# Nanobody substitutions against a HicB family antitoxin

Our target is a type II toxin-antitoxin system HicB family antitoxin: MVDQYSIRIHIEEVENGQYLATSDEIPGLIAQGRTIEEAMEIAHDVARRLLESYKEHGDPLPDGLRRAKPGIDLDIAVTA

Our starting binder is a nanobody, numbered sequentially along its chain: QVQLQESGGGLVQAGGSLRLSCAASGTLSSFIAMGWYRQAPGKEREFVATITSTGRTNYADSVKGRFTISRDNAKNTVYLQMNSLKPEDTAVYYCAVADSDRTYDFLEYSYWGQGTQVTVSS

The predicted pose of the binder on its target:
């Protein structure tokens, strides 16, 4: 059985045209990509690795962390 | 390369304040984020605060409302204002920066300082 969490991220364009992702729910999450899609993918990977690290070291999960709901609606960024 | 030097640590009584500084050799405008971490004896290094190149800040829950991170680009320096200090804040505080030249794995900050000791007595 796999625990799944919902994590809100904030993505903004930074100088040089890249995209920076952060999260108020995982305050140490920082990721940067060339597109919004890439920033989302890297942020997801960073979040997964942070959660794995918390479990490995027995650290408490961030207080604001929410379990994933059975169904979700998403907006996705597409480069065309 | 970038080198980071922390200062401002010391011994302070509970309820007191300290201001940590982290001076960078190089340009802060090339960094996507700067942050503070801390490590108490026998514990893992833990996140304290970050500030991004756009000025967005985030804090660990244990320090929210007491600590403030800020930047001074003219001095290539990041600060951590620590108020209402508690014995639990006793640790070596490390400054870290994430470089804008790479797609980053957050867990591998590009550069770290040597650390400054903060000791809060009861």
């Amino acid at each position: 059985m796999v625990d799944q969490y919902s994590i809100r991220i904030h993505i903004e364009e930074v100088e040089n045209g890249q995209y920076l992702a952060t999260s108020d729910e995982i305050p140490g999450l920082i990721a940067q990509g060339r597109t919004i899609e890439e920033a989302m993918e890297i942020a997801h990977d960073v979040a997964r690795r942070l959660l794995e690290s918390y479990k490995e070291h027995g650290d408490p999960l961030p207080d604001g962390l929410r379990r994933a709901k059975p169904g979700i609606d998403l907006d996705i960024a597409v480069t065309a | 390369q970038v080198q980071l030097q922390e200062s401002g640590g010391g011994l302070v009584q509970a309820g007191g304040s300290l201001r940590l500084s982290c001076a960078a050799s190089g340009t802060l405008s090339s960094f996507i984020a700067m942050g503070w971490y801390r490590q108490a004896p026998g514990k893992e290094r833990e996140f304290v605060a970050t500030i991004t190149s756009t000025g967005r800040t985030n804090y660990a829950d244990s320090v929210k409302g007491r600590f403030t991170i800020s930047r001074d680009n003219a001095k290539n320096t990041v600060y951590l204002q620590m108020n209402s200090l508690k014995p639990e804040d006793t640790a070596v505080y490390y400054c870290a920066v994430a470089d804008s030249d790479r797609t980053y794995d957050f867990l591998e900050y590009s550069y770290w300082g040597q650390g400054t000791q903060v000791t809060v007595s009861s």

Every structure and binding outcome here comes from computational prediction, not from measurement.

## Round 1: A33->N, N58->T, S100->R, R102->L

We begin with A33->N in CDR1, N58->T in CDR2, and S100->R and R102->L in CDR3. Predicted binding seems weaker than for the starting nanobody, which remains our working design.

Originally, N58 hydrogen-bonds to target D24, while the other three residues only graze the target's strand at I30 and Q32. The variant cannot be placed reliably, so we cannot tell which substitution is responsible.

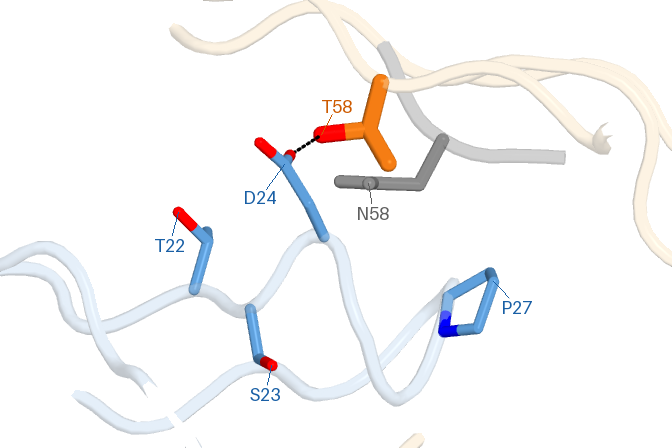
N58->T near target T22, S23, D24 and P27, with the old side chain gray, the new one orange and target residues blue. In every panel, a dashed line is a polar contact in that particular model; some don't hold up in repeat predictions, and the text doesn't count them.

## Round 2: N58->L, Y59->F

On this prediction, N58->L and Y59->F in CDR2 would make binding about the same, and we keep the working design.

Leucine gives up the hydrogen bond to target D24 but rests against T22 and D24, which may compensate. Phenylalanine brushes target P27 just as tyrosine does. So the hydrogen bond from N58 looks dispensable.

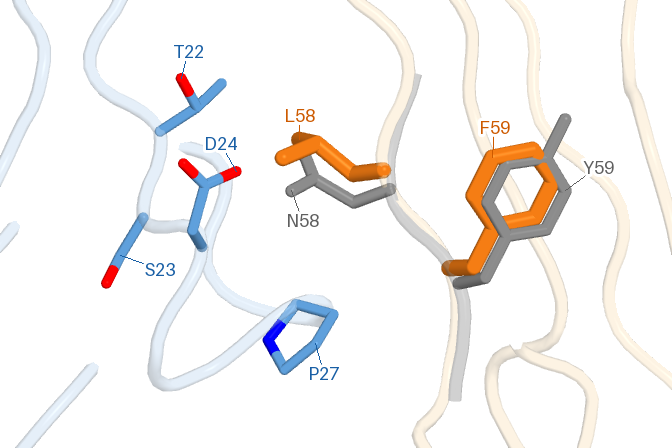
N58->L and Y59->F near target T22, S23, D24 and P27.

## Round 3: R56->W, Y104->H

Introducing R56->W in CDR2 and Y104->H in CDR3 decreases the predicted affinity, so neither is kept.

R56 does two jobs, lying against target H10 and forming a salt bridge with D24. Y104 only skims target A31, Q32, I42 and V46. The variant has no dependable placement, but tryptophan cannot supply a positive charge, which makes the salt bridge a reasonable suspect.

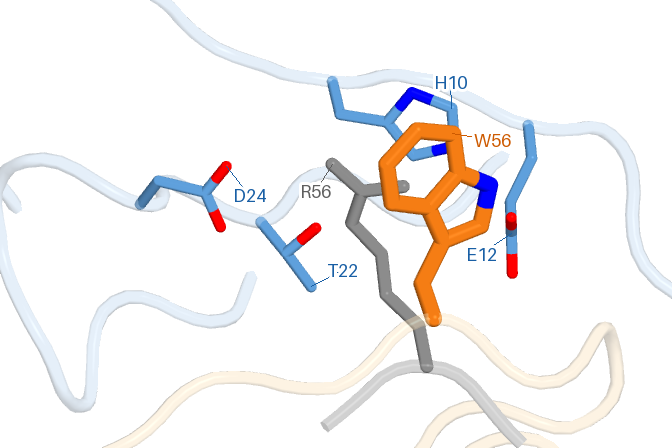
R56->W near target H10, E12, T22 and D24.

## Round 4: T54->F, R56->T, N58->V, Y104->H

Together, T54->F, R56->T and N58->V in CDR2, with Y104->H in CDR3, are a predicted loss for binding. We set them aside.

The original CDR2 residues hydrogen-bond to target E12 and pair with D24 through both a salt bridge and a hydrogen bond. Their replacements are poorly equipped to serve those carboxylates, which may be why no convincing complex emerges.

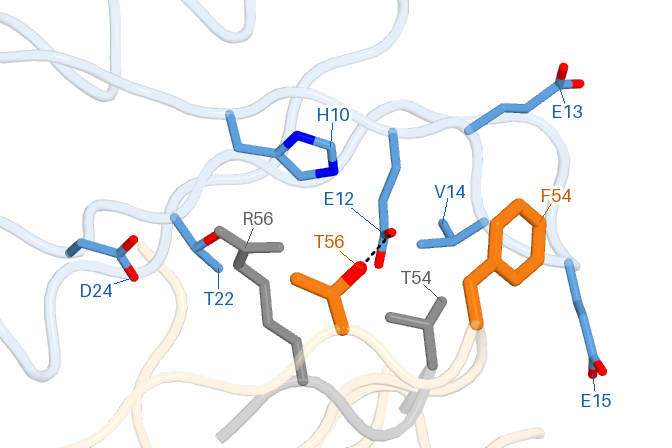
R56->T and T54->F near target H10, E12, E15, T22 and D24.

## Round 5: T103->V, Y104->G, L107->R, E108->D

With T103->V, Y104->G, L107->R and E108->D in CDR3, binding is expected to increase. This becomes our working design.

Position 103 trades target I42 for R34. R107 and D108 make glancing contacts with the target helix, where their predecessors made no steady ones, and binder F106 loses contact with target L50.

Now look at position 104. In place of a loosely touching tyrosine, glycine makes a backbone-to-backbone hydrogen bond with target Q32. Removing the side chain plausibly lets the loop approach that strand, although any of the four substitutions could contribute.

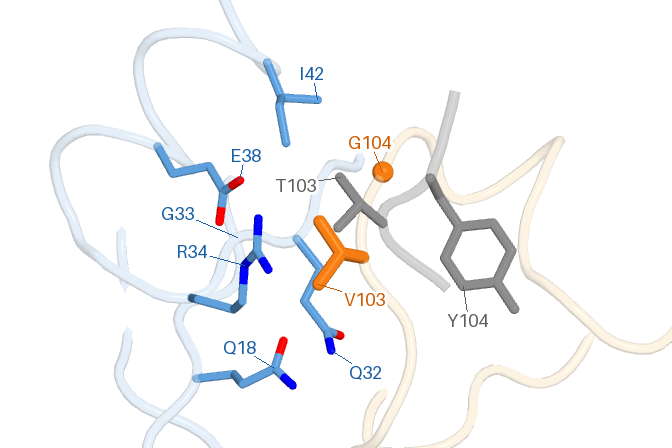
Y104->G and T103->V near target Q18, Q32, R34, E38 and I42.

## Round 6: T54->N, G104->N, Y109->T

For T54->N in CDR2, with G104->N and Y109->T in CDR3, predicted binding seems far weaker than for the working design. We discard the variant.

Beforehand, T54 hydrogen-bonds to target E12, G104 pairs with the Q32 backbone, and Y109 has no steady partner. Afterwards, the binder's position is uncertain. Disturbing either hydrogen bond could account for the drop.

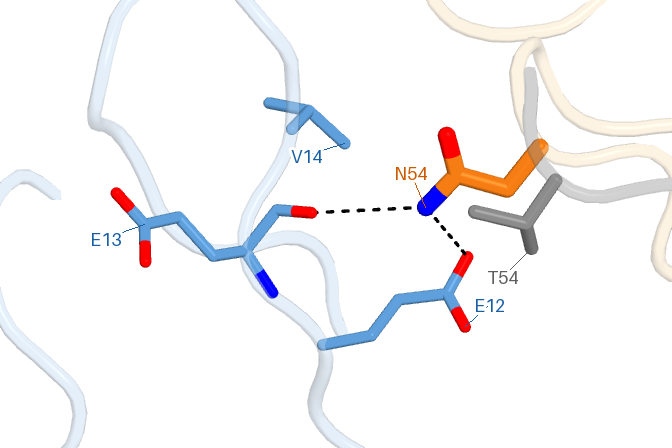
T54->N near target E12, E13 and V14.

## Round 7: S30->Y, R56->S, V103->Y, Y109->F

On this prediction, S30->Y, R56->S, V103->Y and Y109->F, spread over all three CDRs, would make binding much weaker. The working design stands.

There, S30 hydrogen-bonds to target E15, V103 leans on R34, and R56 engages H10, T22 and D24. Y109 lacks a lasting contact. We get no trustworthy complex for the variant, though serine clearly cannot replace arginine's charge or reach.

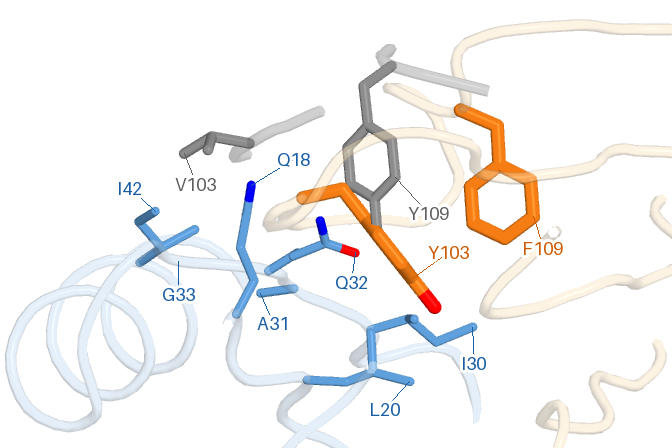
V103->Y and Y109->F, overlaid on the earlier pose, near target Q18, L20, I30, Q32 and I42.

## Round 8: R102->G, V103->T, G104->Y

Introducing R102->G, V103->T and G104->Y into CDR3 lowers the predicted affinity, and we leave them behind.

The restored tyrosine lies against target I30 and Q32, and binder I32 gains contact with target L20. However, positions 102 and 104 both lose their backbone hydrogen bonds to Q32, and position 103 lets go of R34. Side-chain packing here seems a poor exchange for backbone pairing.

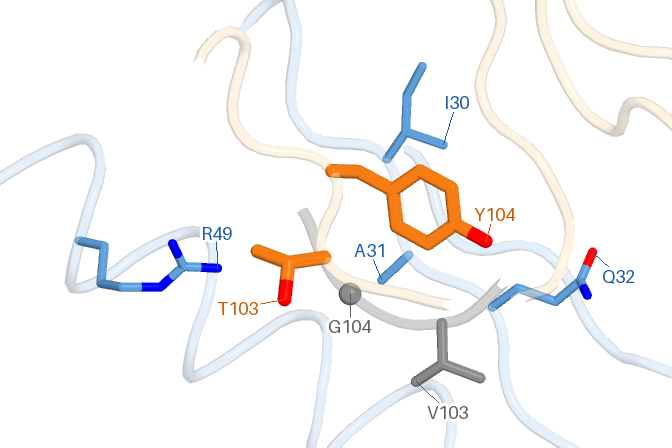
G104->Y and V103->T near target I30, A31, Q32 and R49, with the old binder overlaid on the new pose.

## Round 9: V103->T, G104->F, R107->L, Y109->R

The CDR3 set V103->T, G104->F, R107->L and Y109->R is a predicted loss for binding and is not carried forward.

F104 loses the backbone bond to target Q32 and finds no steady replacement. T103 leaves target R34 and just reaches R49, L107 only skims the helix, and R109 has no partner. The whole binder shifts, with A33 meeting target I30 and framework F47 leaving G28. Again, a ring at 104 accompanies lost backbone pairing.

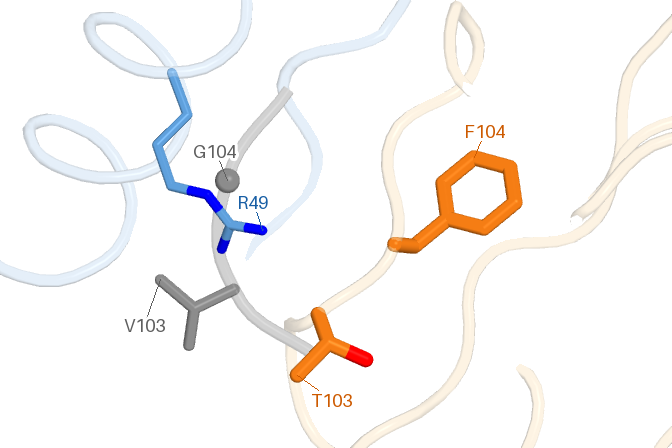
V103->T and G104->F near target R49, with the old binder overlaid on the new pose.

## Round 10: D101->S, D105->M

With D101->S and D105->M in CDR3, binding is expected to stay about level, so the working design is unchanged.

D101 grazes target N16 and Q18, whereas S101 pairs with the Q32 backbone. At 105, contact moves from target V46 to R49 and L50, a reasonable setting for methionine's flexible, nonpolar chain. Notice that new contacts need not add up to a predicted gain.

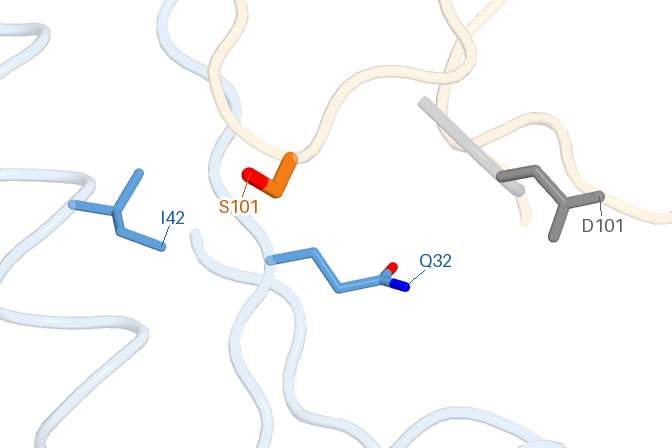
D101->S near target Q32 and I42, with the old binder overlaid on the new pose.

## Round 11: L28->I, R102->G

For L28->I in CDR1 and R102->G in CDR3, predicted binding seems stronger than for the working design. We carry both forward.

Position 28 has no steady target contact either way. R102 hydrogen-bonds to target Q32 through its backbone, and G102 keeps that bond while adding one to Q18. A smaller residue may let the loop settle closer. Context appears to matter, though: in round 8, alongside T103 and Y104, the same glycine holds onto nothing.

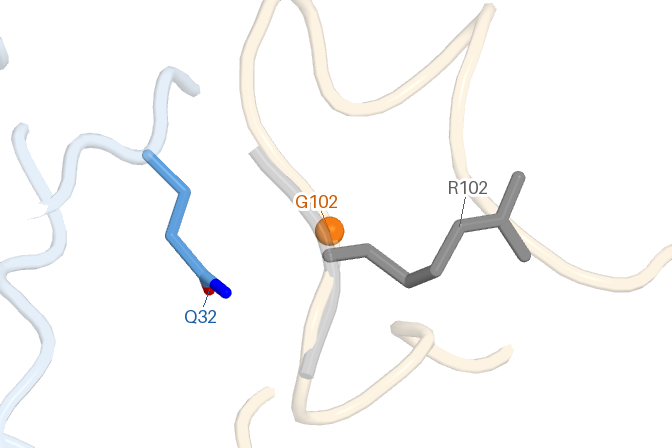
R102->G near target Q32.

## Round 12: S29->T, T52->L, G102->Q, G104->T

On this prediction, S29->T, T52->L, G102->Q and G104->T, across the three CDRs, would weaken binding greatly. We keep none.

S29 has no steady partner, but T52 hydrogen-bonds to target E12 and sits against L20, and the glycines bind Q18 and Q32 through their backbones. Leucine lacks the hydroxyl, and the larger CDR3 side chains may crowd the loop. With no reliable structure for the variant, both explanations remain guesses.

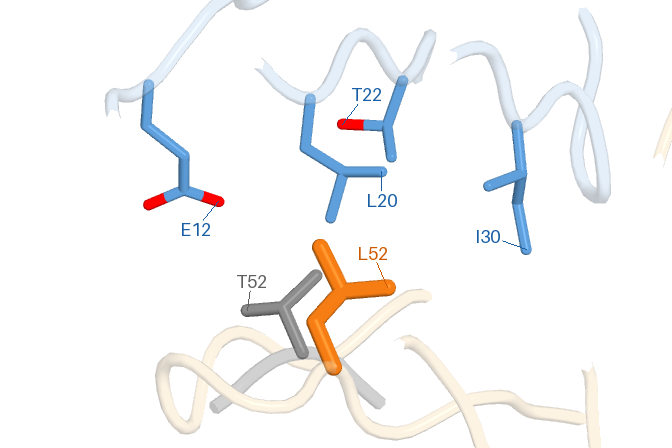
T52->L near target E12, L20, T22 and I30.

## Round 13: S30->Y, R56->N, R107->W

Introducing S30->Y in CDR1, R56->N in CDR2 and R107->W in CDR3 sharply decreases the predicted affinity. The working design stays.

N56 keeps the hydrogen bond to target T22 but loses H10 and the D24 salt bridge. Y30 rests on target E15 instead of hydrogen-bonding to it. W107 removes a positive charge near target R49 and bonds to the G28 backbone, which sounds helpful. Yet binder S100 and D101 lose their bonds to target N16, and S100 also releases Q18. The damage apparently spreads beyond the substituted positions.

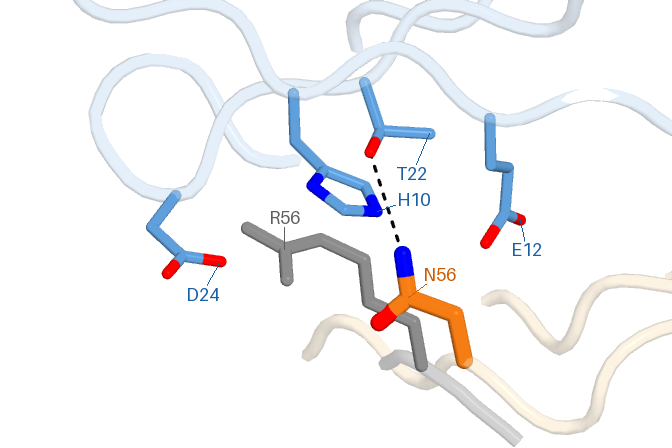
R56->N near target H10, E12, T22 and D24.

## Round 14: S100->N, G102->A

The CDR3 pair S100->N and G102->A is predicted to be roughly binding-neutral, and we do not adopt it.

S100 hydrogen-bonds to target N16, Q18 and Q32, while N100 reaches N16 and Q32 through its backbone. A102 preserves glycine's bonds to Q18 and Q32, and binder R107 gains contact with target L50. There seems to be room for a methyl group at 102.

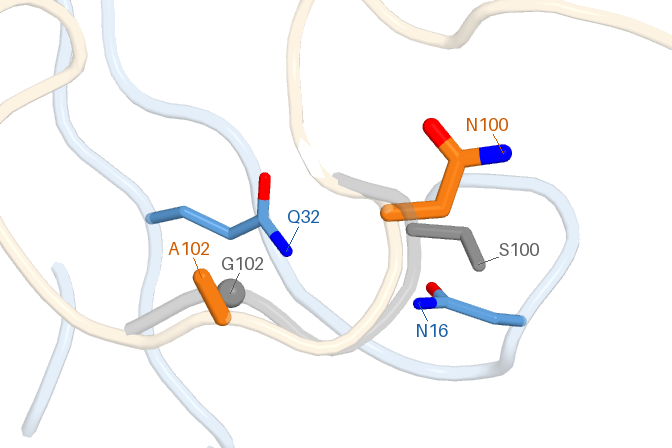
S100->N and G102->A near target N16 and Q32.

## Round 15: R56->F, D105->F

With R56->F in CDR2 and D105->F in CDR3, binding is expected to fall steeply, so we drop both.

In the working design, each residue forms a salt bridge: R56 with target D24, and D105 with target R49. Phenylalanine can make neither, and the variant finds no credible placement. Since an uncharged methionine at 105 is tolerated in round 10, suspicion leans toward position 56, although a rigid ring at 105 could also fit badly.

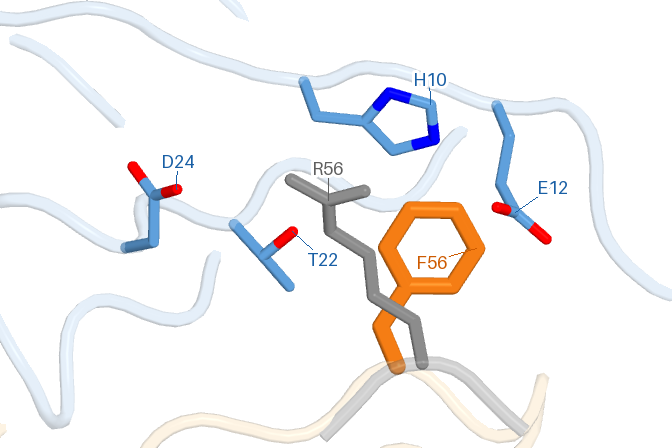
R56->F near target H10, E12, T22 and D24.

## Round 16: M34->A, T50->S, D99->P

For M34->A in CDR1, T50->S in CDR2 and D99->P in CDR3, predicted binding seems stronger. All three enter the working design.

The contacts do not explain this gain. Position 34 has no steady target contact, and 99 grazes target Q32 before and after. T50 sits against target I30, whereas S50 only brushes P27 and I30. Binder R56 and D101 even lose hydrogen bonds to target T22 and N16, respectively. Proline might steady CDR3, but that is speculation.

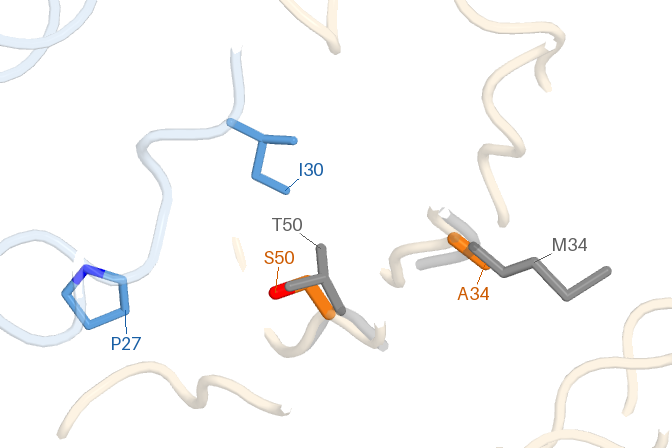
T50->S and M34->A, with target P27 and I30.

## Round 17: S53->N, F106->I, Y109->H

On this prediction, S53->N in CDR2, with F106->I and Y109->H in CDR3, would make binding weaker. The working design stays.

N53 adds a light touch on target E15 to those on E12 and V14. I106 retains both the packing and the backbone bond with target I30. H109 still hydrogen-bonds to target Q32 but no longer lies against it as tyrosine does. Elsewhere, binder I32 trades target L20 for Q32, T52 gains packing with E12, and N58 leaves P27. The lost packing may outweigh the additions.

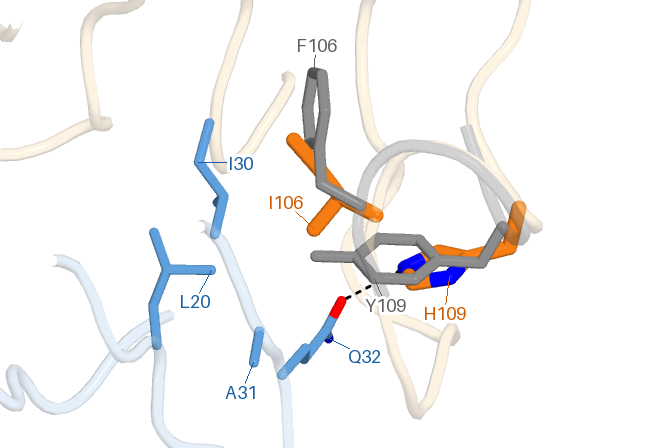
F106->I and Y109->H near target L20, I30, A31 and Q32.

## The resulting design

Our best design combines the substitutions of rounds 5, 11 and 16: QVQLQESGGGLVQAGGSLRLSCAASGTISSFIAAGWYRQAPGKEREFVASITSTGRTNYADSVKGRFTISRDNAKNTVYLQMNSLKPEDTAVYYCAVAPSDGVGDFRDYSYWGQGTQVTVSS

It is predicted to bind far better than the starting nanobody, with moderate confidence in the modelled interface.

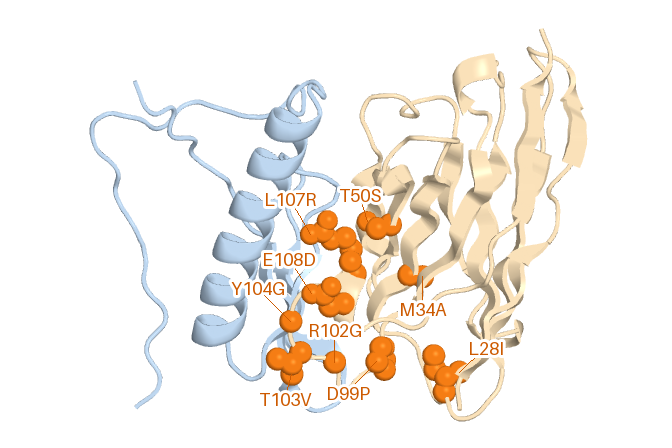
The final complex, with the target pale blue, the binder pale orange and side chains that differ from the start as orange spheres.

## What this target wants

The predictions favor a CDR3 that pairs its backbone with the target strand carrying I30 and Q32. Binder G104 and F106 make those bonds, while S100 and G102 reach Q18 and Q32. Keep glycine at 104 and a small residue at 102. Around them, V103 rests against target R34, and Y109 offers Q32 both a ring and a hydrogen bond.

They also favor polar partners for the target's acidic residues: binder S30 for E15, T54 for E12, and especially R56 for D24. Nonpolar side chains suit binder I32, against target V14 and L20, and framework F47, against P27 and G28. There is some freedom at binder 58 and 105, where leucine and methionine, respectively, appear tolerated.

What should we avoid? Every variant that replaces R56 or G104 is predicted to bind more weakly, though each carries other substitutions too. Above all, the predictions argue against giving up that salt bridge or backbone pairing in exchange for a bulkier side chain.